# Side-chain swaps in a minibinder against a NifB/NifX family protein

The surface covered by this binder combined hydrophobic strands, neighbouring helices and tryptophan-bearing loops, with charged side chains scattered among them. It belonged to a NifB/NifX family molybdenum-iron cluster-binding protein from Psychromonas. All structures and binding effects described here were predicted by computation, and none was measured.

Target sequence: MDSENNLQLQIAFATSSQTHLDQHFGSCQSLTIYSITPTGCKRLNSVEFPASQEGHNQQKIKARLDALAGCFAVYCLACGNPVRQQLLAQGTRVIIQPAGNLISELVEQIQNNWPGKVALRQQRQSNRKQDVDYFTQLAESEWEDSEWS

Starting binder, 67 residues with three helices: SNLAPFFNLSDPDDKDMYEIFFAHLVLGLSPENFKDEMMEVIKKDPSALARVKEKLRLMAAQLAREQ

Computed backbone of the complex, before any changes:
Amino acid sequence: MDSENNLQLQIAFATSSQTHLDQHFGSCQSLTIYSITPTGCKRLNSVEFPASQEGHNQQKIKARLDALAGCFAVYCLACGNPVRQQLLAQGTRVIIQPAGNLISELVEQIQNNWPGKVALRQQRQSNRKQDVDYFTQLAESEWEDSEWS
Amino acid sequence: SNLAPFFNLSDPDDKDMYEIFFAHLVLGLSPENFKDEMMEVIKKDPSALARVKEKLRLMAAQLAREQ
Repeated sequence: MDSENNLQLQIAFATSSQTHLDQHFGSCQSLTIYSITPTGCKRLNSVEFPASQEGHNQQKIKARLDALAGCFAVYCLACGNPVRQQLLAQGTRVIIQPAGNLISELVEQIQNNWPGKVALRQQRQSNRKQDVDYFTQLAESEWEDSEWS
Repeated sequence: SNLAPFFNLSDPDDKDMYEIFFAHLVLGLSPENFKDEMMEVIKKDPSALARVKEKLRLMAAQLAREQ
């Protein structure tokens, strides 16, 4: 594994507007995929799904799962737990966010969280203290394989 | 700074851990999501749990020093 700064991440966003994260995963009109690096991003593809013949059937879910092959993560407003587990099994993390987020803002957050990134402007990340707390909590907590009294 | 120095990437188990650490750091995921993914590594090698916790402690210490 080379420097983290050389990695590209394919990340999808459930969107109808192409500017905002505005769709639930299972019923989204499109999944728009970006290639993200610490310093830039590029829109790769937008996979559109036809207005469906039925609500949530297995063919609709499968089409969306297939569209995300190779994606590091997918952002959406909601995703049912069985579908989330299917996505994780193929290597795609589901990130739930509230409505109102610009895709450009979410991309910037991803870039600002990149390990080893140096802030180019005064965009120093206050989230570094949150990362310290996050890792400390994980290290000190009980993990699920030890159910006990 | 970089995440990679905390891992021996020639070791397949450390490489799997590294990728999970990277994903959760860059996405800002919950402790539950991190544990869910790491449990697949731990199922294959139960001794990995102690190694994961030690890496978490080392990373917390390193990040605290950088500020």

Each round applied its swaps to the parent sequence, meaning the best design up to that point.

## Round 1: L27M + E37I

L27M + E37I was predicted to be deleterious. In binder helix 1, methionine kept most of leucine's contacts, trading target R93 for I11. In helix 2, isoleucine still touched target L88 and R93 but, being uncharged, lost the salt bridge to R93, a plausible cost.

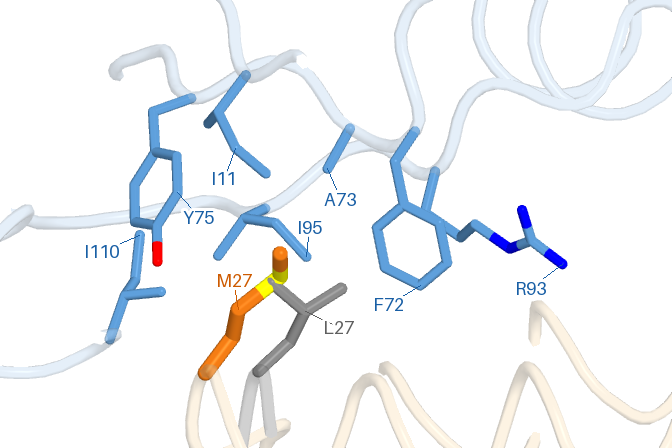
L27M beside target I11, F72 and R93, with the old side chain gray, the new one orange and target residues blue. These views use one predicted model apiece and draw its polar contacts as dashes; the text goes by what most predictions agree on, which may be fewer bonds.

## Round 2: A23L + L63K + A64L

A23L + L63K + A64L was expected to be a much weaker binder, and could not be placed reliably. Binder A23 had rested against target F72 and R93, while L63 and A64 had covered target F135 and V132. Crowding at the alanine sites or charge beside F135 may have been responsible.

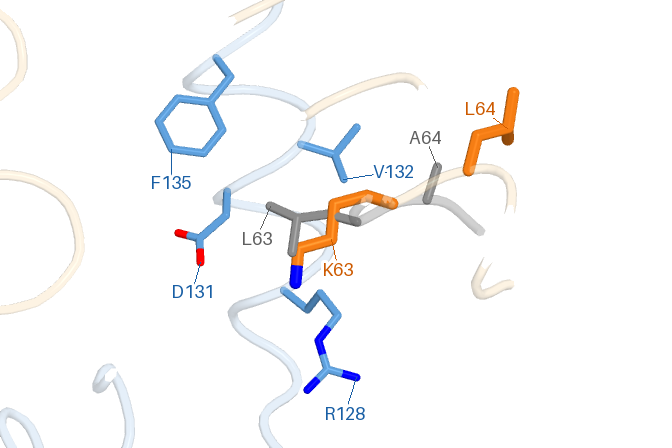
L63K + A64L, laid onto the parent's pose, near target V132 and F135.

## Round 3: L29I + F34M

L29I + F34M was predicted to be neutral. Binder residue 29 stayed against target R93 but lost its backbone hydrogen bond to Y134, while residue 34 moved from target L138 and W143 to F135. One hydrophobic contact apparently substituted for another. The parent sequence stood.

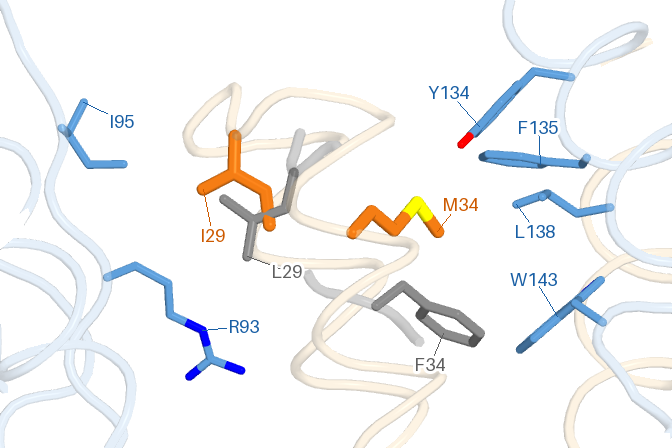
L29I + F34M among target R93, Y134, F135 and W143.

## Round 4: L9E + E19D

L9E + E19D came out level in the prediction and was not kept. Binder position 9 had no lasting target contact in either form, and both acids at 19 only grazed target R93, so there was probably little to lose.

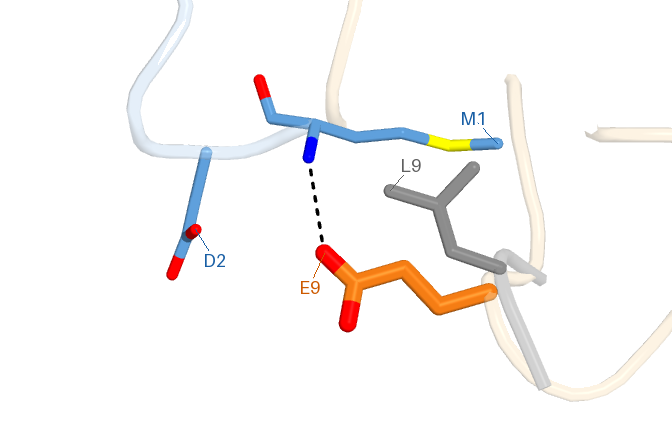
L9E with target M1 and D2.

## Round 5: L3N + E37V

L3N + E37V was predicted to diminish binding sharply, leaving the binder's placement uncertain. Binder L3 had lain against target P115, and E37 had paired with target R93. Asparagine is less hydrophobic than leucine and valine cannot form a salt bridge, so either swap could have contributed.

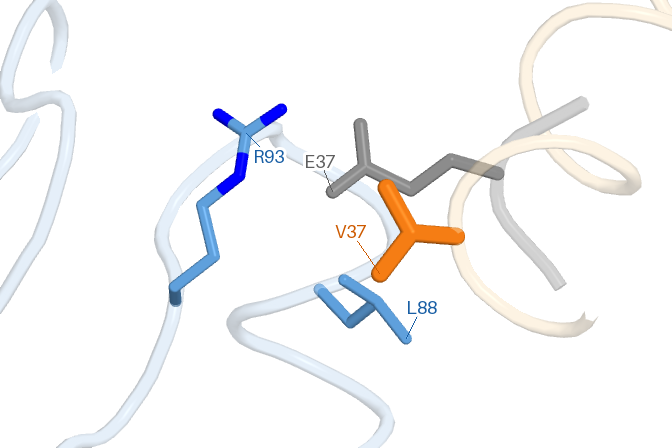
E37V beside target L88 and R93.

## Round 6: F34Y + K35Y + L49Y

With F34Y + K35Y + L49Y, the modelled interface deteriorated. Binder residue 34 left target L138 and W143 for Y134 and F135, and residue 35 lost its hydrogen bonds to target S141 and E142. Binder Y49 gained a hydrogen bond to the backbone of target W143, but the added bulk may have unsettled packing there.

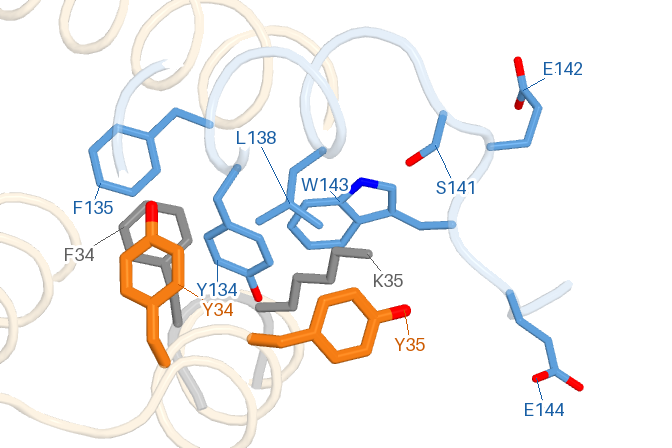
F34Y + K35Y near target Y134, L138, S141 and W143.

## Round 7: V26F + S30W + K35L

V26F + S30W + K35L came out behind in the prediction. Binder V26 had nestled among target F72, I110 and W114, whereas phenylalanine lay against N113, P115 and L120, suggesting it was too large for the original site. Binder W30 found no steady partner, and L35 lacked lysine's hydrogen bonds.

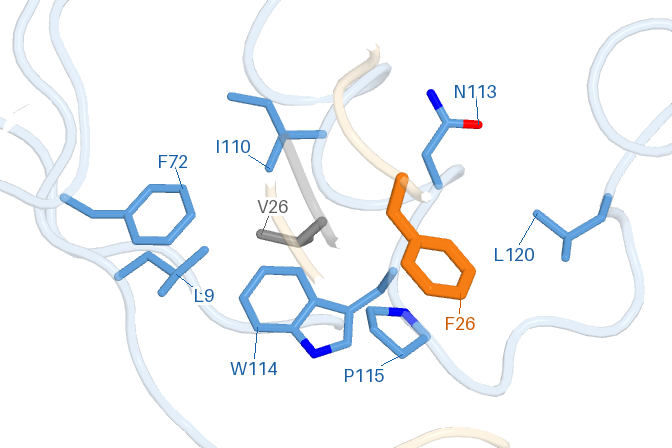
V26F among target F72, I110, W114 and P115.

## Round 8: A23E + L27K

A23E + L27K was predicted to be strongly deleterious, and no dependable complex emerged. Both original binder residues had touched target F72, with L27 also reaching target A73, Y75 and I95. Burying charges on this largely nonpolar patch probably cost too much, since they would have to shed water.

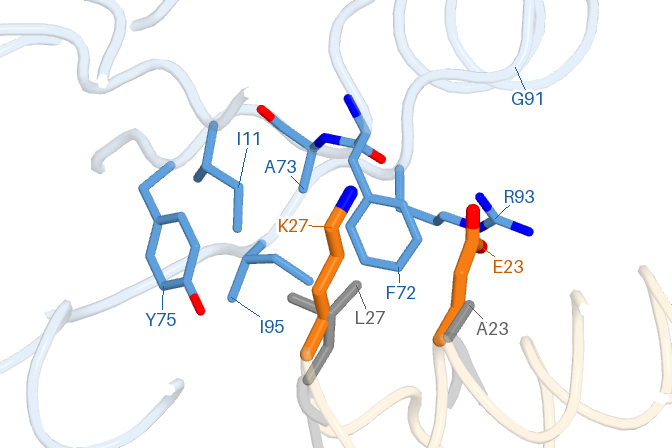
A23E + L27K, superimposed on the parent's pose, near target F72, Y75 and I95.

## Round 9: E19D + F21L + P31V

E19D + F21L + P31V was predicted to boost binding and became the parent sequence. Binder D19 now met target F72, L21 remained without steady contact, and V31 only brushed target Y134, where proline had packed.

Nearby, binder L27 gained contact with target I11 and a backbone hydrogen bond to Y75, so helix 1 may have settled differently. No swap could be credited alone, and E19D had been part of a neutral pair in round 4.

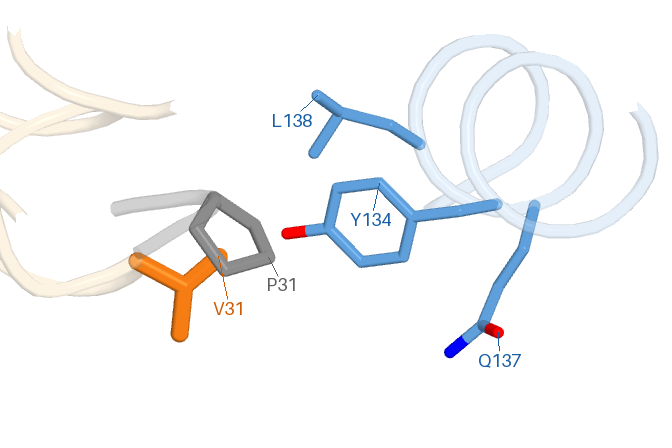
P31V beside target Y134, Q137 and L138.

## Round 10: H24M + V31F + E66D

H24M + V31F + E66D came out far behind in the prediction. Binder residue 24 lost its hydrogen bond to target Y134, and the shorter acid at 66 exchanged a salt bridge with target R128 for a backbone hydrogen bond. Packing by binder F31 against target Y134, Q137 and L138 apparently did not compensate.

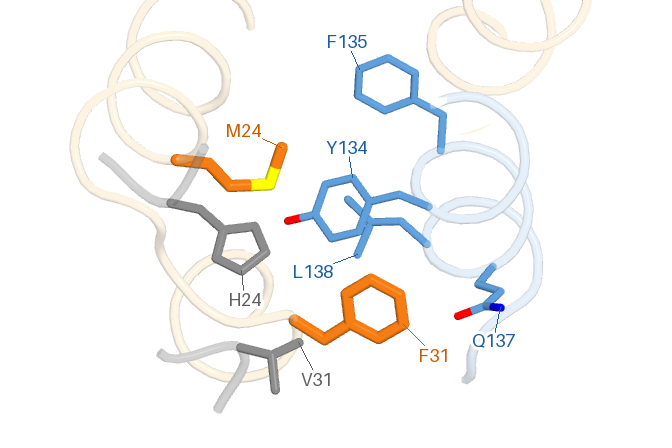
H24M + V31F near target Y134, Q137 and L138.

## Round 11: P5L + L25F

P5L + L25F left predicted binding about the same and was set aside. Binder F25 extended leucine's contact with target F135 to Y134 and L138, while position 5 stayed disengaged. The loss of backbone hydrogen bonds to target E4 may have offset the broader packing.

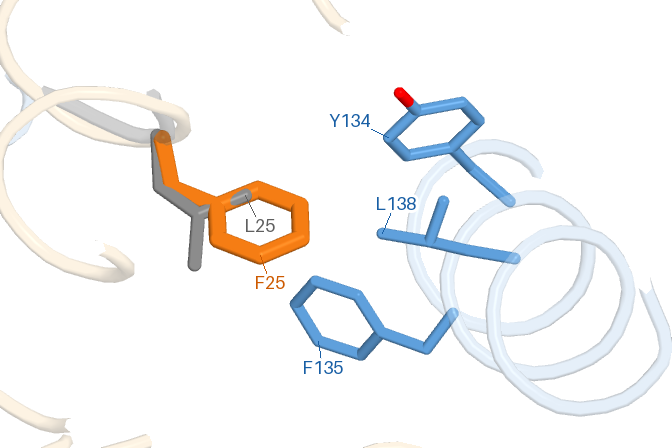
L25F with target Y134, F135 and L138.

## Round 12: K35V + R57N

K35V + R57N was predicted to be neutral and was not carried forward. Binder residue 35 gave up target S141 and W143 for W148, and residue 57 lost its salt bridge to target E140. These polar links seemed dispensable, which cautioned against blaming rounds 6 and 7 on the missing lysine.

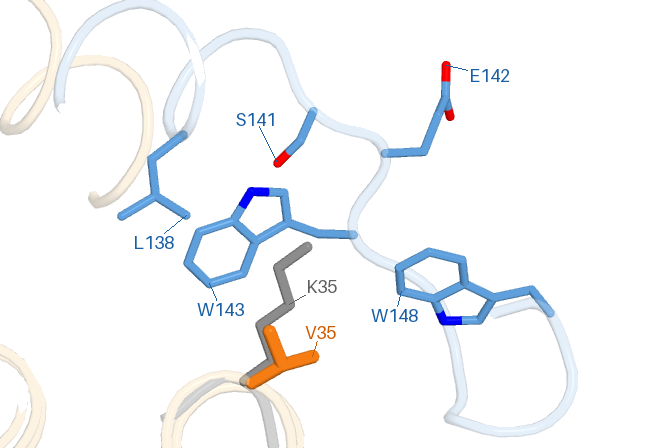
K35V near target S141, W143 and W148.

## Round 13: G28I + A64S + E66N

With G28I + A64S + E66N, the modelled interface deteriorated greatly. Binder S64 scarcely reached target V132, and N66 lost the salt bridge to target R128. Replacing the flexible loop glycine may also have strained the turn after helix 1, as binder V26 withdrew from target I110 and N113.

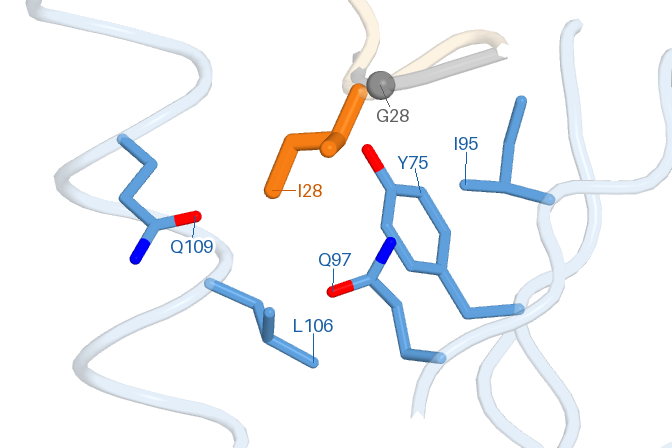
G28I near target I95, Q97 and Q109.

## Round 14: M39H + L56M

M39H + L56M was expected to bind about as well as the parent sequence, which stayed. Binder residue 39 traded target W143 and W148 for a hydrogen bond to D145. Binder M56 kept target L138 and A139 and exchanged W143 for F135, suggesting that another flexible hydrophobic side chain sufficed.

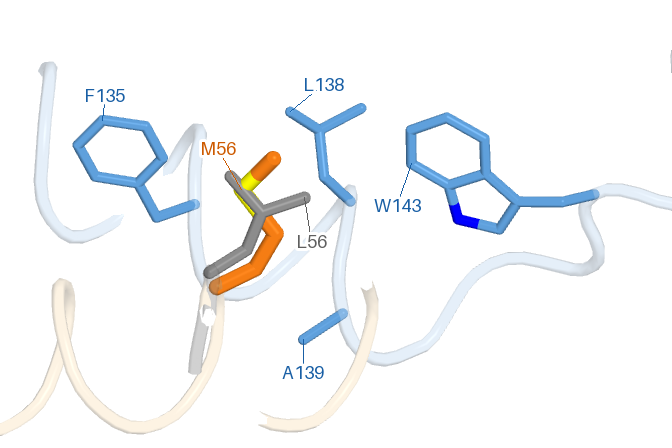
L56M among target F135, L138, A139 and W143.

## Round 15: F22A + E37Y

F22A + E37Y was expected to be a far weaker binder, with no trustworthy bound arrangement. Alanine could hardly fill the space binder F22 had occupied among target L9, F72, W114 and P115. Tyrosine also removed the charge that had paired with target R84 and R93. Either loss might have dominated.

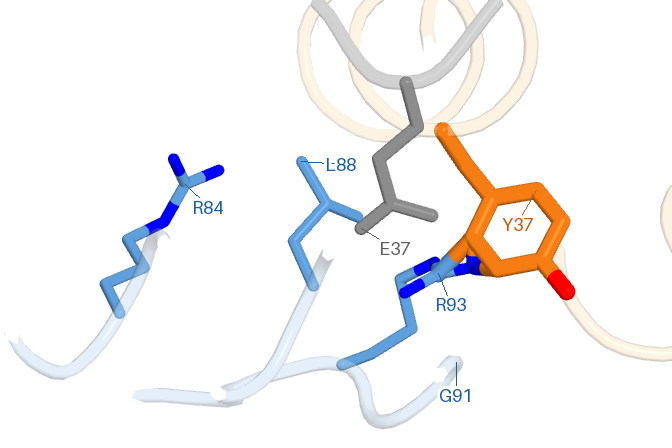
E37Y beside target R84, L88 and R93.

## Round 16: L27K + L56E

L27K + L56E was predicted to diminish binding severely, and the binder's position was unresolved. The leucines had covered separate hydrophobic patches, one around target F72 and I95, the other around target L138 and W143. As in round 8, burying charge was the likely problem.

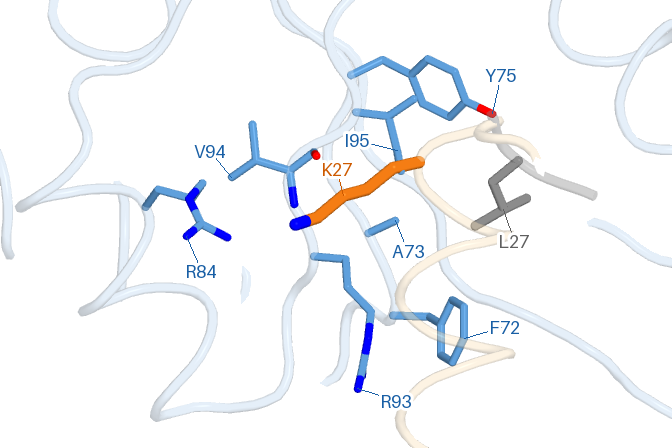
L27K, placed on the parent's pose, near target F72, Y75 and I95.

## Round 17: D19I + L29M

D19I + L29M came out even in the prediction and was not adopted. Binder residue 19 still touched target F72, and residue 29 added target R93 to its contact with I95. Hydrogen bonds to target E4 disappeared elsewhere, perhaps cancelling any gain.

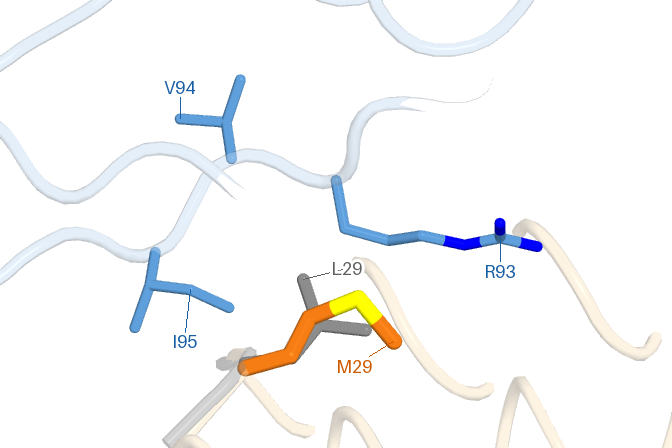
L29M beside target R93, V94 and I95.

## Round 18: N33D + E40R

With N33D + E40R, the modelled interface improved, and both swaps entered the parent sequence. Binder N33 had already leaned on target R84, and the similarly sized aspartate added a salt bridge. Binder R40 only skimmed target Q85, making the new charge pair the likelier cause, although neither swap was tried alone.

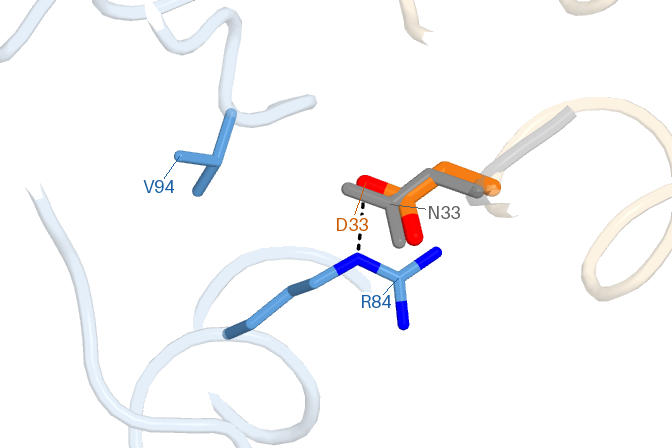
N33D with target R84 and V94.

## Round 19: L3M + D19E + V31R

L3M + D19E + V31R was predicted to be neutral, leaving the parent sequence unchanged. Binder M3 and E19 preserved contact with target P115 and F72, respectively, and R31 made only glancing contacts, as valine had. Hydrogen bonds to target E4 were again lost, seemingly at little cost.

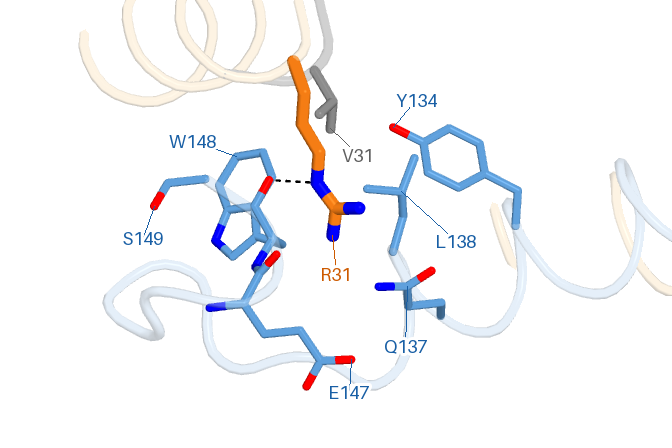
V31R near target Y134, Q137, L138 and W148.

## The final design

The best design came from round 18 and carried E19D + F21L + P31V + N33D + E40R. It was expected to be a much stronger binder than the start.

Final sequence: SNLAPFFNLSDPDDKDMYDILFAHLVLGLSVEDFKDEMMRVIKKDPSALARVKEKLRLMAAQLAREQ

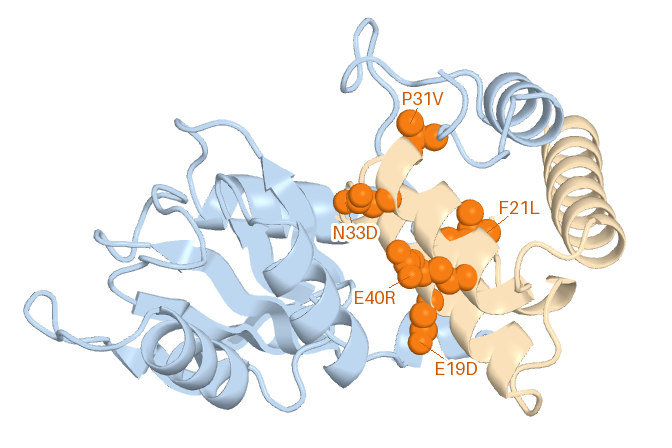
The final complex, with the target pale blue, the binder pale orange and the side chains changed from the start as orange spheres.

## What this target wants from a binder

The predictions favored hydrophobic side chains on two patches. In binder helix 1, aromatic F22, compact V26 and aliphatic L27 covered the region around target F72, I110 and W114. In helices 2 and 3, binder F34, L49, L56 and L63 covered target F135, L138 and W143, with methionine tolerated at 34 and 56.

Beside these patches, the predictions favored acids at binder 33 and 37, facing target R84 and, for 37, also R93. Every variant that replaced E37 fell behind. Binder position 19 accepted varied chemistry, and 29 accepted other hydrophobic residues.

Because swaps always came in groups, the things to avoid remained inferences: charge at binder 23, 27, 56 or 63, extra bulk at 23, 26 or 28, a small residue at 22, and loss of the polar contacts made by H24 and E66.